User: The target is a YolD-like family protein from Bacillaceae: MVQDRGSIKWTSLMLPEHVELLKSIWTEDTKVKKPLLDEQELELINSRLMEAYQHKQPIQITYYKHAQLVEAKGIIKKLEQHNSKVFIKKPGGDLIAINFYDICSVN

The starting antibody Fv is: VH: EVQLQQSGTVLARPGASVKMSCEASGYTYTFSSIHWLKKRPGQGLEWIGTILLLLNDPSYNQRFKGKAKLTAVTSTSTAYMELSSLTNEDSAVYYCTRRIVTEDGDIIGVYWGQGTTLTVSS VL: DIQMTQTTSSLSASLGDRVTISCRASQDISNELTWYQQKPDGTVKLLIYYASRLQSGVPSRFSGSGSGTDYSLTISNLEQEDVANYFCQQTNSDVVTFGGGTKLEIK

The two are predicted to dock like this:
């Protein structure tokens, strides 16, 4: 029996409709291929983000942006489930937003 | 179209405090940040700190913590910097700069104020 | 603090030339480097972020390269409008620091 694999808690960044969207775009080929993450890998990332946010721990995120992999480090200031956004304050104080489904690894 | 208007020249005595402003005109994106910079003759730019306008959330260069206090008023899109316990070392031109970042993390603009000159003399 | 050094304070070149402006960090900054162009009227424009990412709307004759402690801005096919001061900024550490700038002039 499988419940909603894309959403495990009311504060989860994974929504079932977003998981289906990811499946539809995984066959698109770009200059640097977007890494393919299965549902289990996404759930691990979600759990690590929630933990770091809750404990205000510094994190380092590798994510896909503009056909390249980018790293960002900082403190999570906000998690928006409905928009799948992670907001990070970088060293130097600038805020960036990262789409959860673009994240390839954390820490 | 986006401009930063800084408050005017300040003459102050040692030991006083001063509060200067940086008003952003034009429309404001959610994740705008204001950086404050210090420029003295013969020295490079020094970063004092950054404030996130929406969150009213400052970050400081440790060397300016206690010297500088950054605040913002979101409704007027104005950032403020207060410098306390002034000394001759605080005489400088102070710039505010505005970074505009989309919700997708793209930088769409960087704007500089005209500078505020502070002179501290006894 | 991480020192940012631009050893060339001014540079003179001809229209159509290719020039390279260097920026050196006192320690590894993990590509957290931004290049700015300051025009003679005082306006400042972001050219390159994350060491090599071209900002939207910036001509492709501008490019950034480097890693670790050594970074470069390259301007190909110089145009008169490229007369400006070019400076770098690092945001890898908790204290943001800037290079001293390199003033570019056309012969």
């Amino acid at each position: 029996m499988v419940q909603d694999r894309g959403s495990i808690k009311w504060t989860s960044l994974m929504l079932p409709e977003h998981v289906e969207l990811l499946k539809s775009i995984w066959t698109e080929d770009t200059k640097v291929k977007k890494p393919l993450l299965d549902e289990q890998e996404l759930e691990l990332i979600n759990s690590r983000l929630m933990e770091a946010y809750q404990h205000k721990q510094p994190i380092q995120i590798t994510y896909y942006k503009h056909a390249q992999l980018v790293e960002a480090k900082g403190i999570i200031k906000k998690l928006e489930q409905h928009n799948s956004k992670v907001f990070i304050k970088k060293p130097g104080g600038d805020l960036i937003a990262i789409n959860f489904y673009d994240i390839c690894s954390v820490n | 179209e986006v401009q930063l208007q800084q408050s005017g020249t300040v003459l102050a005595r040692p030991g006083a405090s001063v509060k200067m402003s940086c008003e952003a005109s034009g429309y404001t994106y959610t994740f705008s940040s204001i950086h404050w910079l210090k420029k003295r003759p013969g020295q490079g730019l020094e970063w004092i700190g950054t404030i996130l306008l929406l969150l009213n959330d400052p970050s400081y260069n440790q060397r300016f913590k206690g010297k500088a206090k950054l605040t913002a008023v979101t409704s007027t899109s104005t950032a403020y910097m207060e410098l306390s316990s002034l000394t001759n070392e605080d005489s400088a031109v102070y710039y505010c700069t505005r970074r505009i970042v989309t919700e997708d993390g793209d930088i769409i603009g960087v704007y500089w104020g005209q500078g505020t000159t502070l002179t501290v003399s006894s | 603090d991480i020192q940012m050094t631009q050893t060339t304070s001014s540079l003179s070149a001809s229209l159509g030339d290719r020039v390279t402006i260097s920026c050196r960090a006192s320690q590894d900054i993990s590509n957290e480097l931004t290049w700015y162009q300051q025009k003679p009227d005082g306006t400042v424009k972001l050219l390159i972020y994350y060491a090599s990412r071209l900002q939207s709307g910036v001509p492709s004759r501008f490019s950034g390269s480097g890693s670790g402690t050594d970074y470069s801005l390259t301007i190909s096919n110089l145009e008169q409008e490229d007369v400006a001061n070019y400076f770098c900024q690092q945001t890898n550490s908790d204290v943001v620091t800037f290079g001293g700038g390199t003033k570019l002039e056309i012969k």

Where do they meet?

Expert: The site spans target strands and loops, with hydrophobic Phe87 and Leu95, a turn from Pro91 to Asp94, and lysines including Lys65, Lys77, Lys85 and Lys89. All structures and binding effects here are predicted by computation, not measured in a laboratory.

Antibody residues carry a VH or VL label, and unlabelled residues are the target's. Numbering runs sequentially along each chain. Each variant is compared with the parent, the best design so far.

User: VH Ser59 hydrogen-bonds to Lys89, and VL Asn92 to Lys73. What do VH S59N and VL N92Y do?

Expert: Computed binding goes down. Both replacements hydrogen-bond to and lie against the same lysines, but the backbone bond to Lys73 disappears, as does the VH Asp104 salt bridge to Lys85. Those losses may outweigh the added packing.

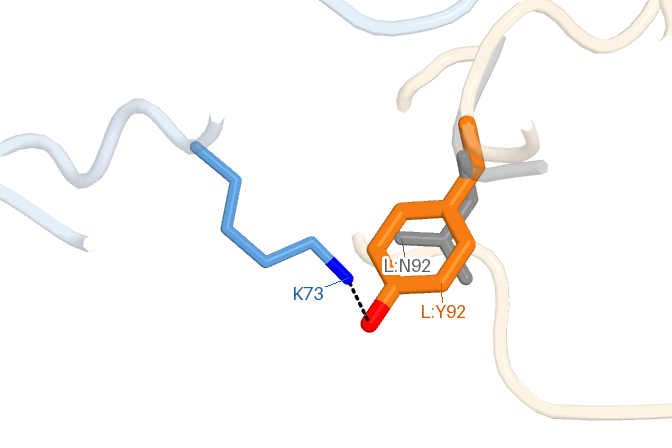
VL N92Y is shown beside Lys73, with the old side chain gray, the new one orange and the target blue. Throughout, dashed lines are the polar contacts of just the one model drawn; some don't hold up in repeat predictions, and the text doesn't count them.

User: VH Phe31 rests on Phe87 and Leu95, VH Ser33 hydrogen-bonds to Asp94, and VL Glu32 pairs with Lys90. How about VH F31Q, VH S33F and VL E32P?

Expert: They are predicted to impair binding severely, and no reliable pose emerges. Giving up aromatic packing, a hydrogen bond and a salt bridge together is probably too costly.

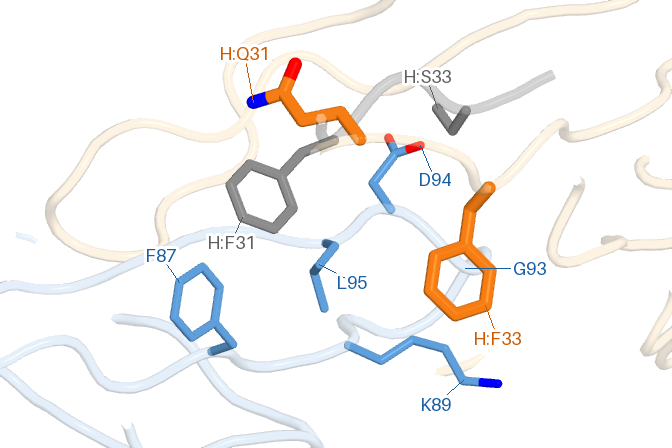
VH F31Q and S33F are overlaid on the parent's pose near Phe87, Asp94 and Leu95.

User: What about VH F31Y at that hydrophobic patch, plus VH D57S, where the aspartate forms salt bridges with Lys77 and Lys89?

Expert: The predicted effect is strongly negative, leaving the pose uncertain. Serine lacks the charge to complement the lysines, and tyrosine's hydroxyl may suit the patch poorly. Either could be responsible.

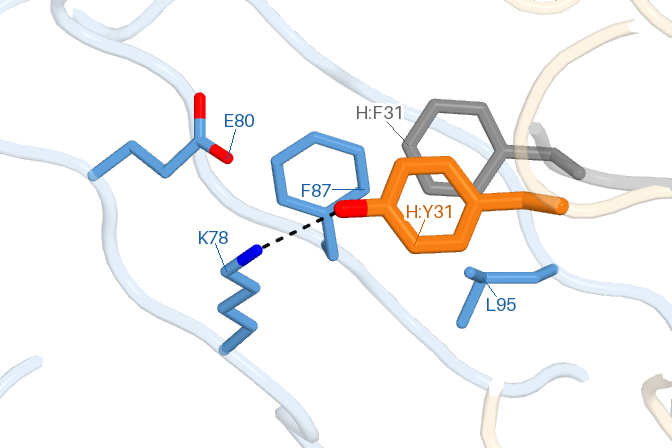
VH F31Y appears with Lys78, Glu80, Phe87 and Leu95.

User: VH Leu52 nestles against Lys89, Asp94 and Leu95, while VL Thr91 grazes Pro91. What follows from VH L52G with VL T91Y?

Expert: Computed binding drops sharply, with no dependable placement. Glycine may leave a cavity, while tyrosine may crowd the turn.

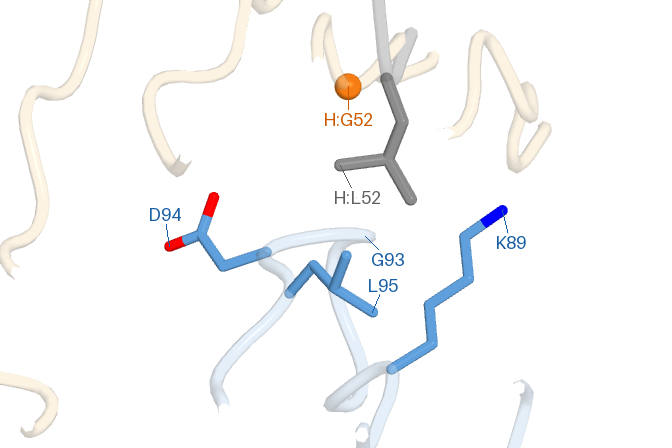
VH L52G is shown among Lys89, Asp94 and Leu95.

User: VH Asp104 forms a salt bridge with Lys85. Does VH D104E matter?

Expert: Computed binding barely changes, so the parent stays. The glutamate's backbone hydrogen-bonds to Lys65, and VH Glu103 takes over the Lys85 bridge, which likely compensates.

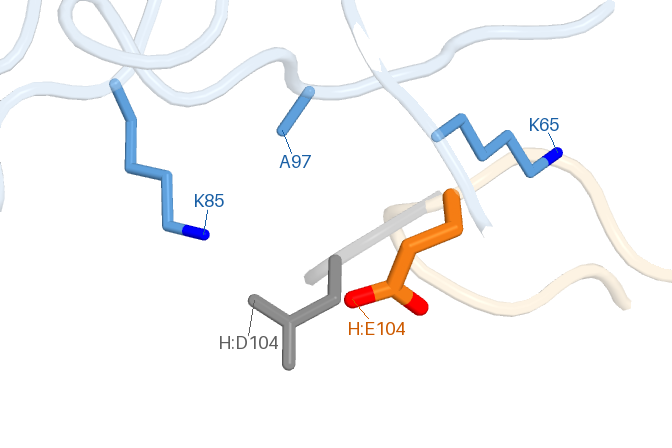
VH D104E is drawn with Lys65, Lys85 and Ala97.

User: And VH L52H with VH S59Y, where both original residues contact Lys89?

Expert: The pair is predicted to be very harmful, and the pose is unresolved. Two rings may fit badly where leucine and a small serine sit against the target.

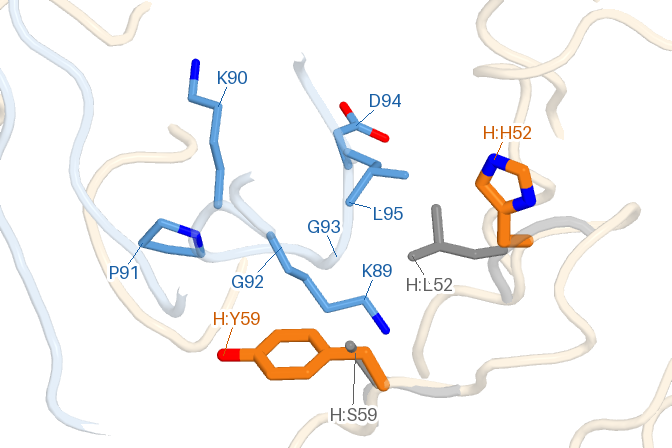
VH S59Y and L52H appear beside the target stretch from Lys89 to Leu95.

User: VH Y29F, N56G and T102S all replace residues without stable target contacts. What happens?

Expert: The predicted effect is neutral, and they are not kept. The replacements make no lasting contacts either. VH Arg99 packing on Asp94 and a VL Asn92 hydrogen bond to Lys73 drop out at no evident net cost.

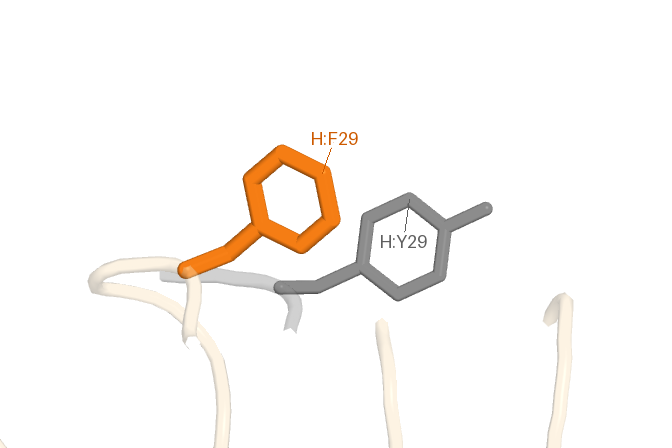
VH Y29F is shown with no target residue close enough to draw.

User: VH Asp106 pairs with Lys65 and hydrogen-bonds to His66, and VL Arg53 skims the surface around Lys65. What about VH D106I and VL R53K, with VH L52F beside Leu95?

Expert: Computed binding falls steeply, and no pose can be trusted. Lost charge pairing and an oversized ring are plausible causes, though this variant cannot separate them.

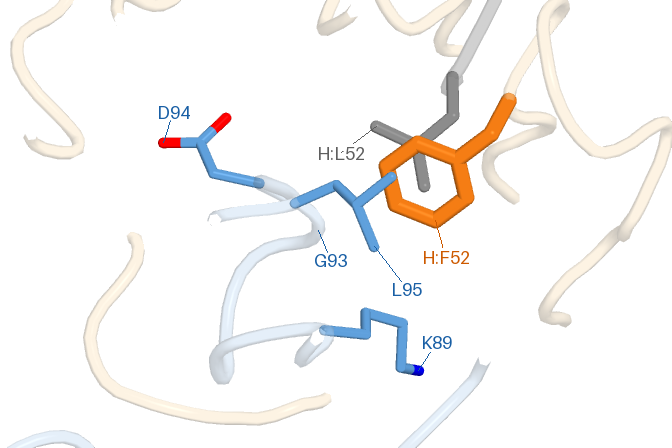
VH L52F is pictured with Lys89, Asp94 and Leu95.

User: VH Pro58 only brushes Lys89. How does VH P58I fare?

Expert: It is predicted to improve binding, and this variant becomes the parent. The isoleucine has no stable contact, but VH Leu54 now meets Phe87 and Leu95, and VH Glu103 pairs with Lys85. VH Ser33 and VH His35 lose their hydrogen bonds to Asp94. Removing proline's backbone constraint may let the loop settle onto the hydrophobic patch.

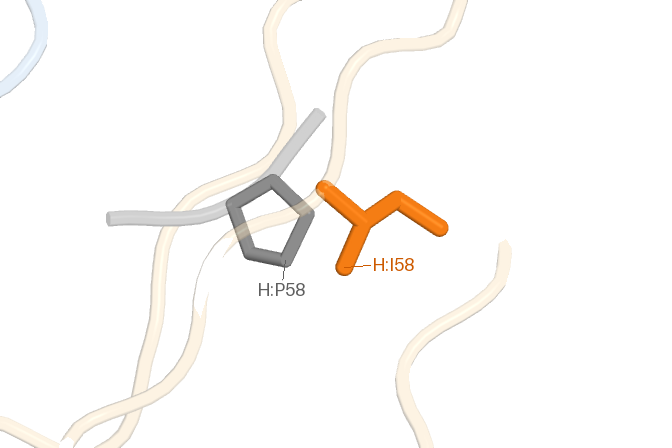
VH P58I is shown without nearby target residues.

User: Neither VH Thr30 nor VH Ile107 consistently touches the target. What do VH T30D and I107K do?

Expert: Computed binding goes up, and both join the parent. Neither new residue engages the target steadily. VH Arg99 gains packing against Asp94 while other packing is lost, so the contacts do not clearly explain the gain.

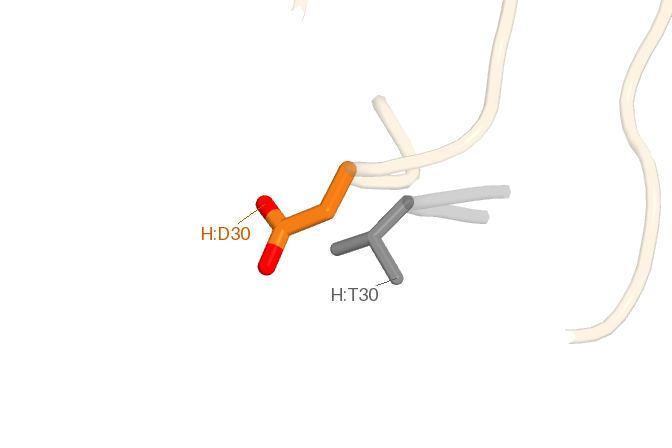
VH T30D appears with no target residue in range.

User: VL Asp94 lightly touches the target's Pro91 and Gly92. What about VL D94L?

Expert: It is predicted to be harmless but no better, so the parent stands. The leucine covers Gly92 and makes a backbone hydrogen bond with Pro91, while VL Ser93 and VL Val96 lose their Gly92 contacts. It looks like an even trade.

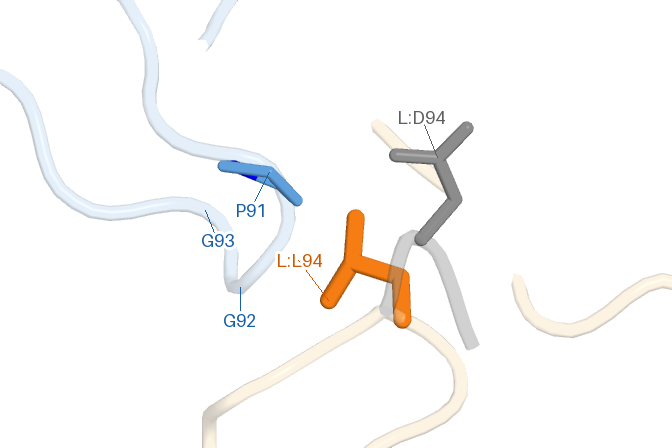
VL D94L is drawn with Pro91, Gly92 and Gly93.

User: VH Asp104 now bonds to Lys65 through its backbone, and VL Thr91 grazes the turn. What comes of VH D104G with VL T91E?

Expert: The predicted effect is large and negative. The glycine keeps that bond and adds one to Ala97, but the glutamate lands near the target's Asp94 and the pose shifts. Repulsion between the acids may contribute, as may lost VH Phe31 packing on Ile96 and Ala97.

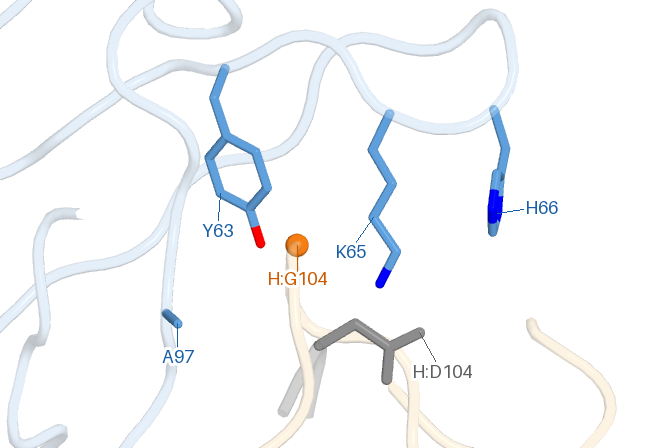
VH D104G is shown with Tyr63, Lys65, His66 and Ala97.

User: VL Val95 has no lasting target contact. And VL V95P?

Expert: It is predicted to impair binding. The proline makes no stable contact either, and the backbone bond between VL Ser93 and Gly92 is lost, although other Gly92 contacts form. Proline may reshape this loop unfavorably.

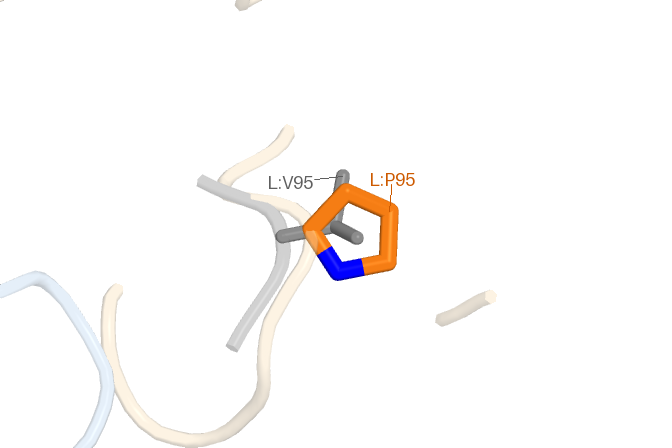
VL V95P is pictured without neighboring target residues.

User: VH Leu52 lies against Lys89 and Leu95, VH Asp104 bonds to Lys65, and VH Gly105 brushes Ile96. What about VH L52Y, D104N and G105N?

Expert: Computed binding goes far down. New hydrogen bonds reach Gly93 and Ala97, and VH Asn105 leans on Ile96. However, VH Phe31 leaves Ile96 and Ala97, and VL Arg53 nears the similarly charged Lys65. The new contacts may displace more useful ones.

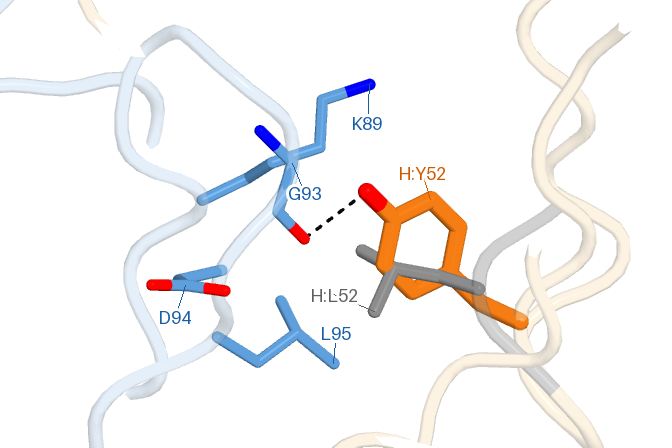
VH L52Y appears among Lys89, Gly93 and Leu95.

User: Suppose that leucine changes through VH L52N, alongside VH D106E at the Lys65 salt bridge?

Expert: Together they are predicted to be very harmful. The pose shifts, the asparagine retains only Leu95, and the glutamate touches Lys65 and His66 without a salt bridge. Keeping the charge apparently does not guarantee the pairing.

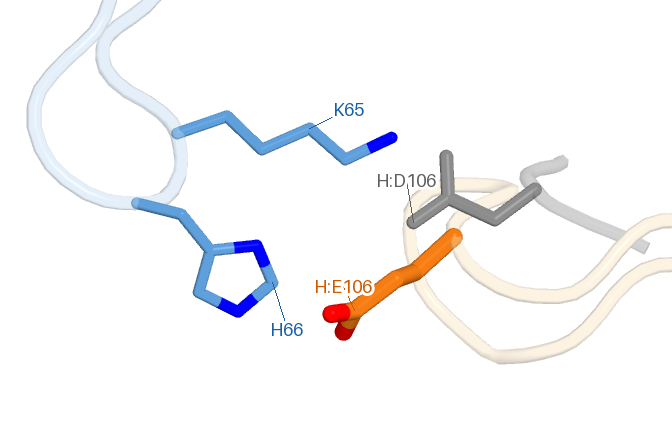
VH D106E is drawn beside Lys65 and His66.

User: What does VH D106G alone do at that salt bridge?

Expert: Computed binding goes down sharply. Glycine scarcely reaches Lys65 and other contacts hold, which suggests the bridge itself matters greatly.

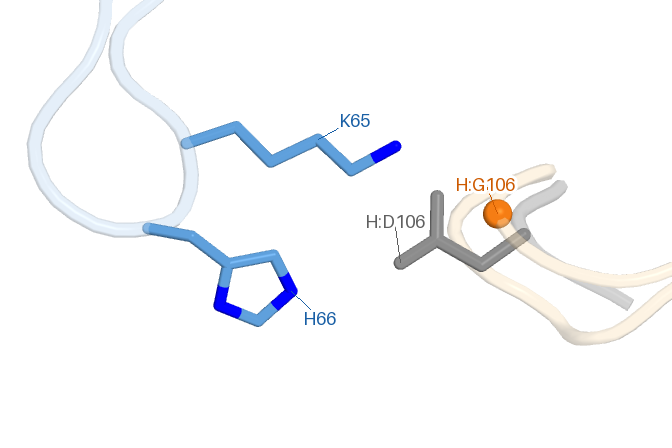
VH D106G is shown with Lys65 and His66.

User: And VH D106Y, replacing the same partner of Lys65?

Expert: The predicted effect is negative, though less so than with glycine. The bridge is again lost, but the ring rests against His66, perhaps compensating in part.

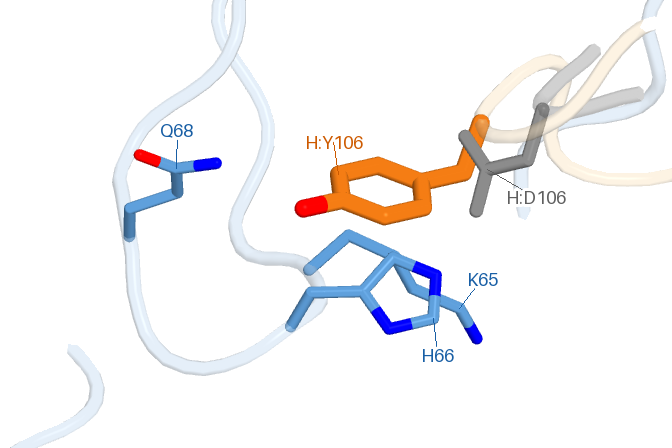
VH D106Y appears with Lys65, His66 and Gln68.

User: VH Tyr29 has no stable contact, VH Leu54 touches Leu95, and VL Asp94 skims the turn. How about VH Y29S, VH L54K and VL D94L?

Expert: The combination is predicted to be helpful and becomes the parent. VL Leu94 again engages Pro91 and Gly92, neither new VH residue holds a contact, and VH Asp30 now leans on Phe87. Since VL D94L alone is neutral, the gain probably involves one or both VH mutations.

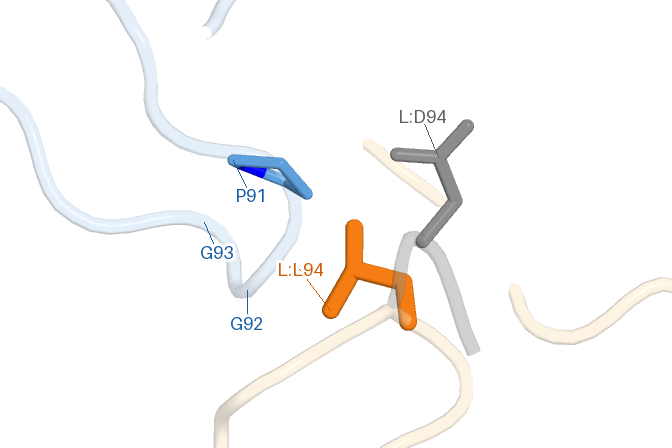
VL D94L is pictured beside Pro91, Gly92 and Gly93.

User: Which design is best overall?

Expert: The one carrying VH Y29S, T30D, L54K, P58I and I107K with VL D94L. Its computed binding is far above that of the start, and its sequence is: VH: EVQLQQSGTVLARPGASVKMSCEASGYTSDFSSIHWLKKRPGQGLEWIGTILLKLNDISYNQRFKGKAKLTAVTSTSTAYMELSSLTNEDSAVYYCTRRIVTEDGDKIGVYWGQGTTLTVSS VL: DIQMTQTTSSLSASLGDRVTISCRASQDISNELTWYQQKPDGTVKLLIYYASRLQSGVPSRFSGSGSGTDYSLTISNLEQEDVANYFCQQTNSLVVTFGGGTKLEIK

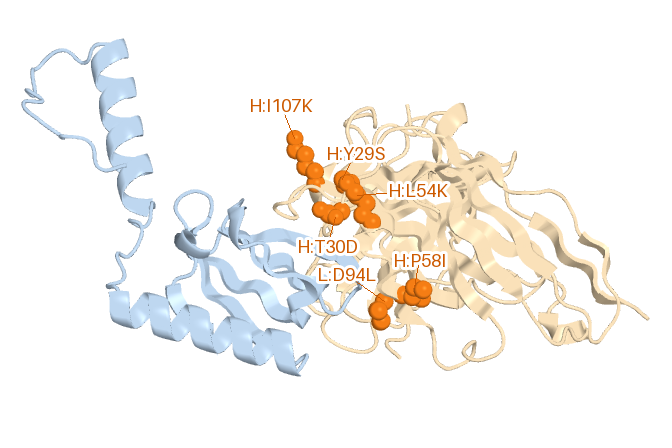
The whole complex shows the target in pale blue and the binder in pale orange, with side chains changed from the start as orange spheres.

User: What does this target want from a binder?

Expert: The predictions favor a hydrophobic center surrounded by complementary charges. Aromatic VH Phe31 covers Phe87 and Leu95 through Ala97, with aliphatic VH Leu52 and VH Leu55 against Leu95. Acids meet the lysines: VH Asp57 with Lys77 and Lys89, VH Glu103 with Lys85, VL Glu32 with Lys90, and VH Asp106 with Lys65, the pairing best supported by single mutations. Positive VH Arg99 answers the target's Asp94. Positions without direct contact also count, with isoleucine favored over proline at VH 58.

The predictions argue against replacing VH Asp106 or putting proline at VL 95. They also disfavor changing VH Phe31 or VH Leu52, or placing an acid near the target's Asp94, although that evidence comes only from combined mutations.